# Fitting a nanobody to a PadR family regulator

A tryptophan sits on a strand of this target, its broad indole ring offering both a surface to pack against and a hydrogen bond donor. The site around it takes in a proline-rich loop and parts of nearby helices. The target is a PadR family transcriptional regulator from Actinomycetes, and the binder is a 118-residue nanobody.

Target sequence: MEPDAVHLVGQLRRGALEPCVLAVIAQQPTYGLDLARTLSELGLLESEGTLYPLLSRLRKRNLVTTAWQESPSGPPRRYYHITPAGKTGLATFTQEWGRFRQAVDLVIGDHA

Starting nanobody: QWQLVESGGGLVQAGGSLRLSCTASGFTISEYYTGWYRQTAGNEREWVAFIGTDGSTHYADSVKGRFTISRDNAKNTVYLQMNSLKPEDTAVYYCAAGDDIIGRMLHWGQGTPVTVSS

Every structure and outcome here is computed, with nothing measured in the lab. Residues are numbered sequentially along each chain, not by an antibody scheme. Each variant is built on the running best and compared with it.

## 1. I102L

Does I102L in CDR3 make a stronger or weaker binder?

Result: Stronger, by prediction.

Isoleucine packs against target G32, L33, L51 and Y52, with a backbone-to-backbone hydrogen bond to L33. Leucine keeps all of this and also reaches target E48. Elsewhere, binder Y33 meets target P76, and binder R104 meets target L33. Leucine branches farther from the backbone, which may suit this largely nonpolar pocket. I102L is carried forward.

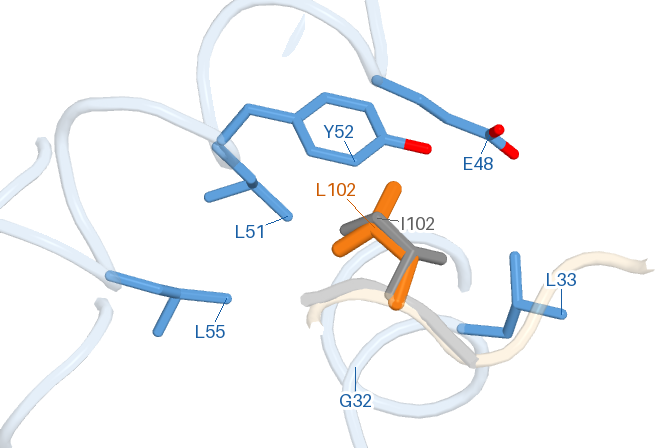
I102L beside target G32, L33, E48, L51 and Y52, with the old side chain gray, the new one orange and target residues blue. Here and below, any dashes link polar atoms that lie close in one sampled model; the description keeps to bonds found in a majority of the models.

## 2. H58I and L102G

How do H58I in CDR2 and L102G in CDR3 affect recognition of the target?

Result: Predicted recognition suffers badly.

Binder H58 rests against target W68 and P76, while binder L102 occupies the helical pocket. With both replaced, the nanobody cannot be placed reliably. Glycine probably leaves the pocket empty, but the two effects cannot be separated. Neither replacement is kept.

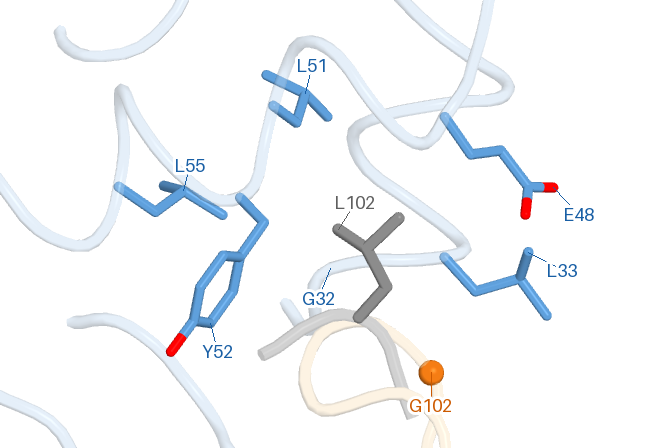
L102G with target G32, L33, E48, L51 and Y52.

## 3. G52S and T53V

What do G52S and T53V, both in CDR2, do to complex formation?

Result: It is predicted to be essentially unaffected.

Serine packs against target W68, which glycine only grazes. Valine lacks threonine's hydroxyl and loses the hydrogen bond to target R78, while binder D54 and S56 lose theirs to target W68. The gains and losses may cancel, and the running best stands.

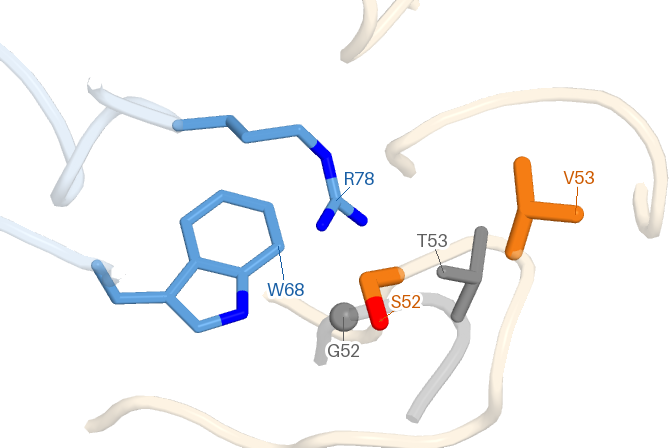
G52S and T53V with target W68 and R78.

## 4. H58F

With H58F in CDR2, is the complex more or less stable?

Result: More stable, as modelled.

Phenylalanine touches target W68 and P76, just as histidine does. A less polar ring plausibly makes a better partner for tryptophan and proline. The gain comes even though binder Y33 leaves target P76 and binder S56 loses its hydrogen bond to target W68. H58F joins I102L in the running best.

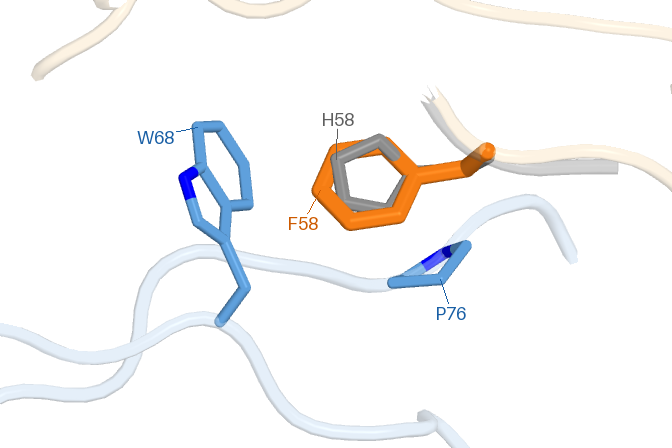
H58F with target W68 and P76.

## 5. L102F

What is the expected effect of L102F on binding?

Result: It is expected to diminish binding.

Phenylalanine retains the backbone hydrogen bond to target L33, but trades packing against target Y52 for E48. Binder D100 also gains contact with target W68. The rigid ring may be too bulky to sit as leucine does, so leucine stays.

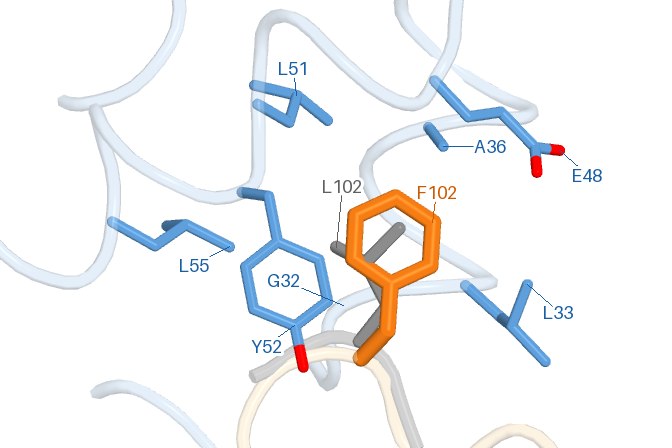
L102F with target G32, L33, E48, L51 and Y52.

## 6. F58G

Will the target be bound less tightly after F58G?

Result: Yes, far less tightly, according to the prediction.

Glycine removes the ring that lies against target W68 and P76, and no convincing binding arrangement emerges. That packing appears important, although extra backbone flexibility could also contribute. The running best keeps F58.

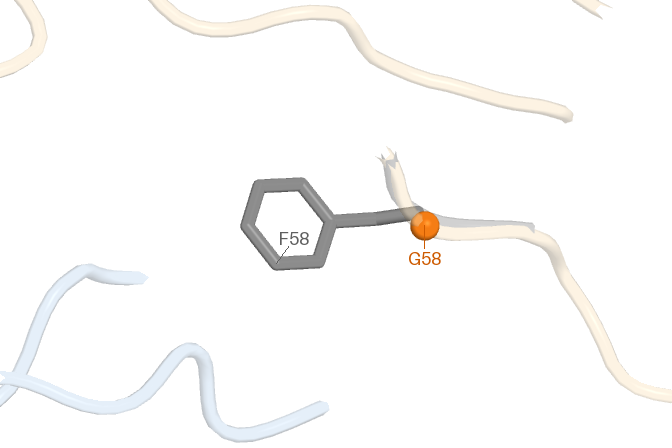
F58G, with the old binder laid onto the new pose and no target residue near enough to draw.

## 7. I101L

Would you call the binder stronger or weaker with I101L in CDR3?

Result: Weaker, as computed.

Isoleucine packs against target Y52 and L55. Leucine keeps Y52 and the backbone hydrogen bond to target Y80, but leaves L55 for the target's polar S56 and R59. Binder D99 loses its hydrogen bond to target Y52, and binder L102 its packing against target L33, though binder Y33 regains target P76. Isoleucine's shape seems to seat the loop better, and it stays.

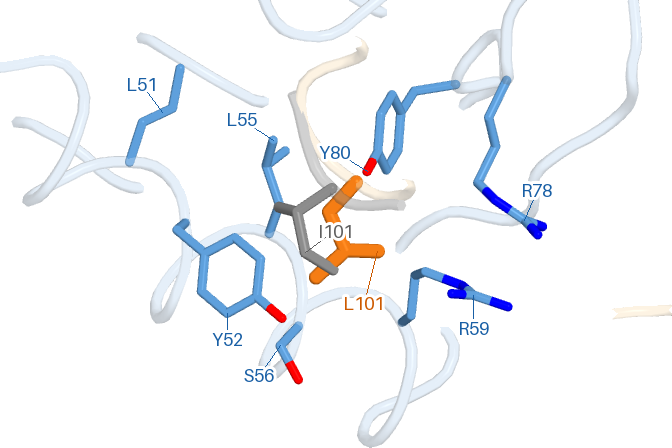
I101L with target Y52, L55, S56, R59 and Y80.

## 8. F50W

How well does the nanobody recognise its target with F50W in CDR2?

Result: Recognition is predicted to suffer.

Either ring contacts target P75, but the surroundings change. Binder Y33 loses its packing against P75, and binder Y33 and W47 lose hydrogen bonds to the target backbone at P76 and G74, respectively. New backbone hydrogen bonds from binder D100 to target R78 and binder G103 to target Y31 apparently do not compensate. The larger ring may crowd its neighbours, and it is not kept.

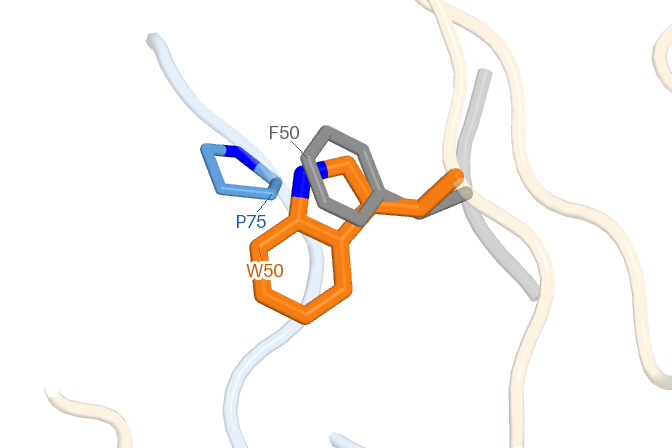
F50W with target P75.

## 9. I101T

Does I101T favor or disfavor complex formation?

Result: Complex formation is predicted to be disfavored.

Threonine preserves isoleucine's contacts with target Y52, L55 and Y80. However, target Y52 loses its hydrogen bond with binder D99 and its packing with binder L102. A smaller, more polar side chain may support the surrounding loop less well, despite similar branching. I101 stays.

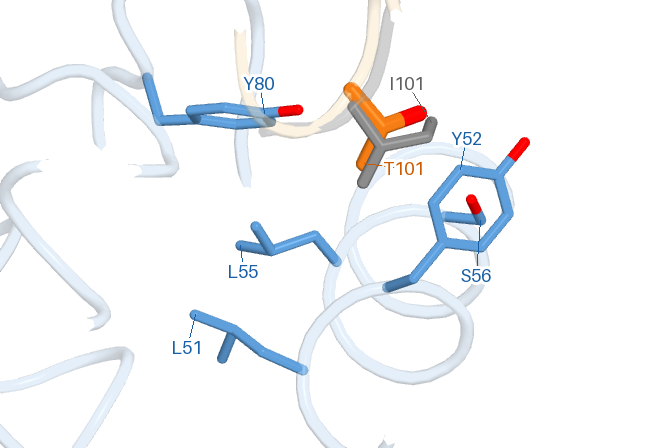
I101T with target Y52, L55 and Y80.

## 10. D99L

If D99L goes into CDR3, does the complex gain or lose stability?

Result: The modelled complex is far less stable.

Aspartate both touches target Y52 and hydrogen bonds to it. Leucine's side chain cannot form that bond, and the variant has no dependable placement on the target. A polar group probably matters here, and D99 is retained.

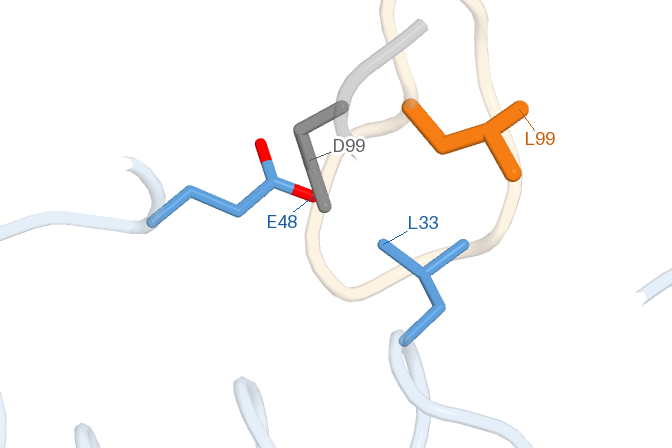
D99L with target L33 and E48, the old binder laid onto the new pose.

## 11. D100Q

What should we expect from D100Q in CDR3?

Result: Binding is expected to diminish sharply.

Aspartate lies against target R78 and forms a salt bridge with it. Glutamine is longer and neutral, and how this variant would dock is uncertain. Losing the charge pair is a likely cause. The running best is unchanged.

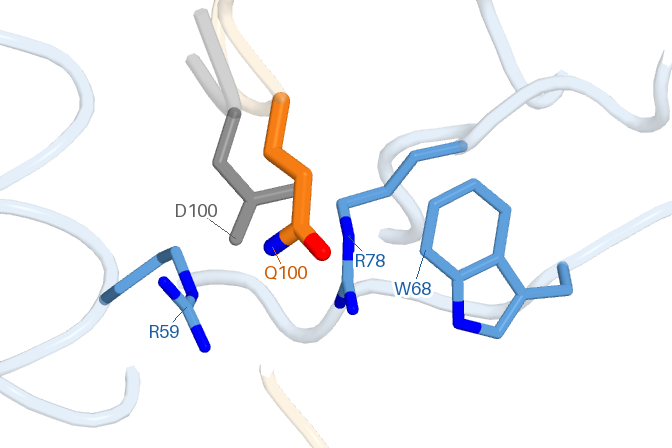
D100Q with target R59, W68 and R78.

## 12. T53S and R104H

Is the target held less tightly after T53S in CDR2 and R104H in CDR3?

Result: No, it is predicted to be held more tightly.

Serine only brushes target R78, where threonine makes a hydrogen bond. Histidine keeps arginine's contact with target L33 and exchanges the salt bridge to target E48 for packing and a hydrogen bond.

Farther away, binder F50 gains target W68 and P76, and binder F58 gains target E70, while binder Y33 lets go of target W68, P75 and P76. This rearrangement may underlie the gain, but neither replacement can be credited alone. Both are carried forward.

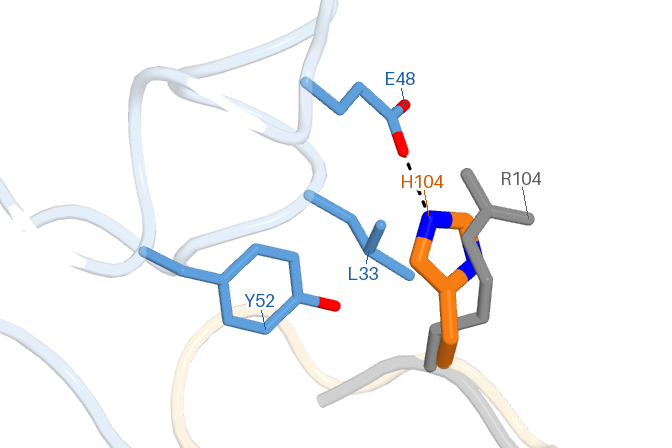
R104H with target L33, E48 and Y52.

## 13. L102F alongside S53 and H104

Does L102F make the updated running best stronger or weaker?

Result: Much weaker, by prediction.

This time phenylalanine keeps leucine's packing partners, but the backbone hydrogen bond to target L33 gives way to one with target Y31. The recent contact changes at binder Y33, F50 and F58 also reverse. Again the ring seems a poor fit for the pocket, and L102 stays.

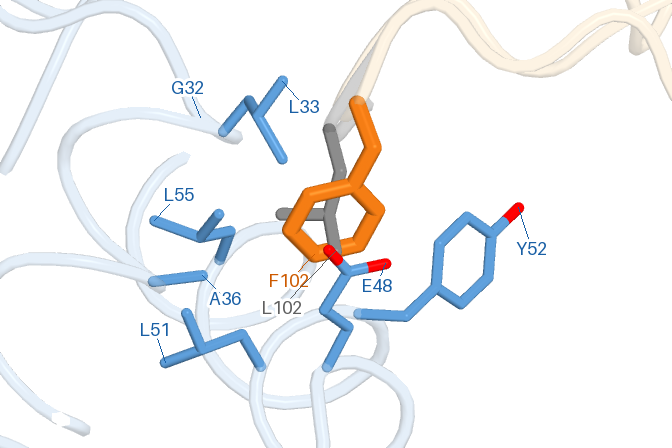
L102F with target G32, L33, E48, L51 and Y52.

## 14. D100Y

What does D100Y mean for recognition of the target?

Result: Computed recognition suffers severely.

In the running best, aspartate touches target W68 and holds target R78 through a salt bridge and a backbone hydrogen bond. Tyrosine yields no trustworthy model of the complex. Together with D100Q, this suggests a need for a compact, negatively charged side chain. D100 remains.

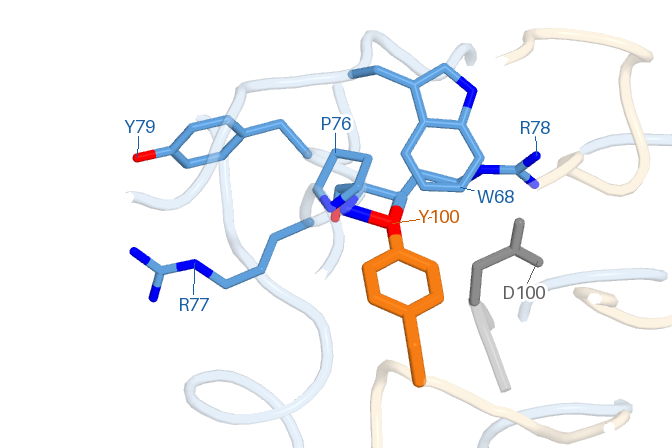
D100Y with target W68, P76 and R78.

## 15. I101Y

How does complex formation respond to I101Y?

Result: It is predicted to be strongly disfavored.

Tyrosine still touches target Y52 and adds a hydrogen bond to target R59, but loses target L55 and the backbone bond to target Y80. Binder Y33, F50 and F58 revert to their earlier contacts. The ring is probably too large for the space isoleucine occupies, and the variant is set aside.

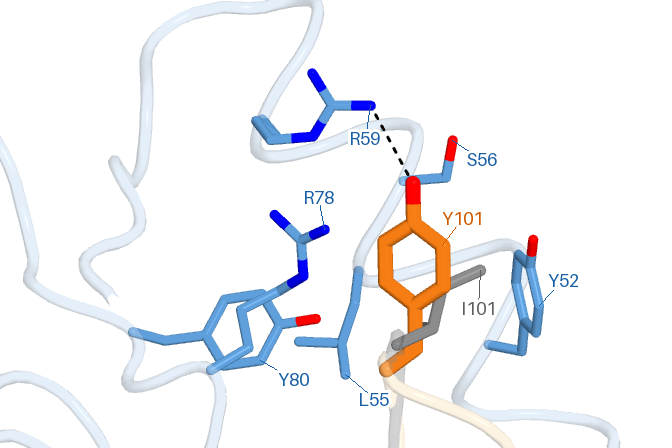
I101Y with target Y52, L55, R59 and Y80.

## 16. H104E

Would H104E leave the complex more or less stable?

Result: Much less stable, as computed.

Histidine packs against target L33 and E48 and hydrogen bonds to the latter. With glutamate, the binding geometry is unresolved. Repulsion from the negatively charged E48 is a reasonable explanation, since both arginine and histidine can partner it. H104 is kept.

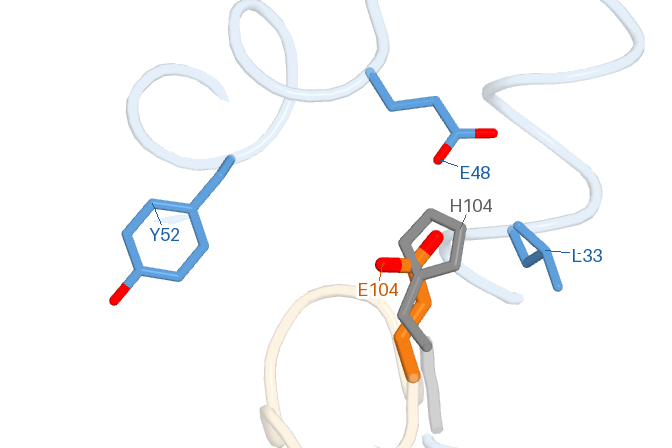
H104E with target L33, E48 and Y52.

## 17. G103M

In short, what should G103M in CDR3 do to binding?

Result: It is expected to reduce binding greatly.

Glycine's backbone hydrogen bonds to target Y31. Methionine instead touches target W68, and binder L102 loses its backbone bond to target L33. The loop may need a conformation that glycine adopts more easily, so G103 stays.

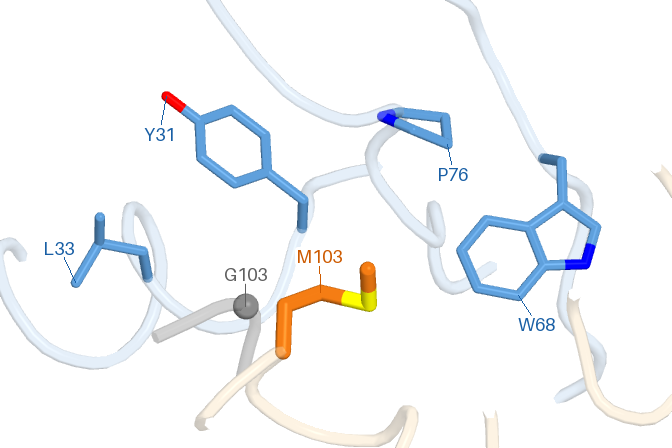
G103M with target Y31, L33, W68 and P76.

## 18. D54E

Will the nanobody hold its target less tightly with D54E in CDR2?

Result: Yes, less tightly, as modelled.

Aspartate packs against target W68 and hydrogen bonds to it. The longer glutamate instead forms a salt bridge with target R78, and binder Y33, F50 and F58 again return to their earlier contacts. The new charge pair seems worth less than the arrangement it displaces. D54 is retained.

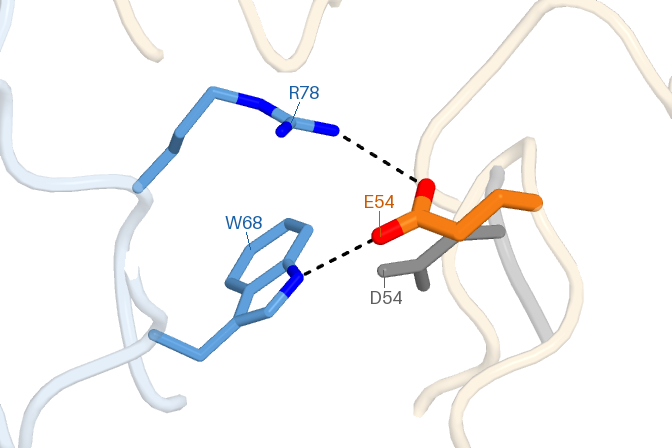
D54E with target W68 and R78.

## The overall best

The best design is variant 12, carrying T53S, H58F, I102L and R104H. It is predicted to bind far better than the start, and its interface is modelled with confidence.

Final nanobody: QWQLVESGGGLVQAGGSLRLSCTASGFTISEYYTGWYRQTAGNEREWVAFIGSDGSTFYADSVKGRFTISRDNAKNTVYLQMNSLKPEDTAVYYCAAGDDILGHMLHWGQGTPVTVSS

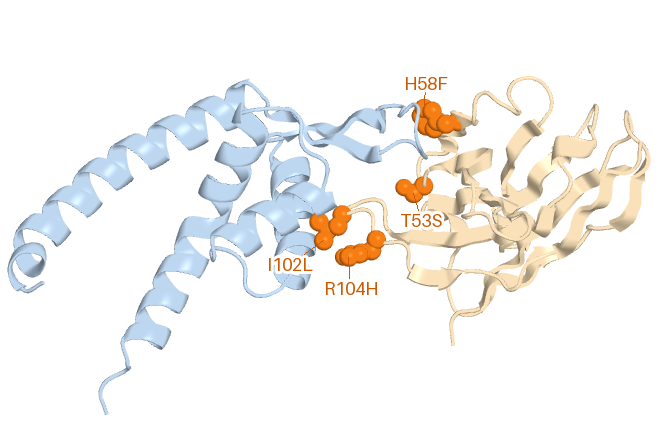
The final complex, with the target pale blue, the binder pale orange and side chains that differ from the start as orange spheres.

## What this target wants from a binder

Against the target's helices, the predictions favor precisely shaped aliphatic side chains: binder I101 against target Y52 and L55, and binder L102 among target G32, E48, L51 and Y52. Even exchanging isoleucine and leucine matters, in opposite directions at these adjacent positions.

Around that pair, they favor binder D99 for hydrogen bonding to target Y52, binder D100 for pairing with target R78, and glycine at binder position 103. Binder position 104 appears to need a partner for target E48, with histidine doing best in the company of binder S53.

At target W68 and the proline-rich loop, the predictions favor phenylalanine at binder positions 50 and 58 and a short aspartate at 54. The binder's framework W47 also covers that loop, though no variant tests it.

They argue against larger rings at binder positions 50, 101 and 102, threonine at 101, losing the aspartates at 99 or 100, stripping the side chain from 58, adding bulk at 103, and placing glutamate at 54 or 104.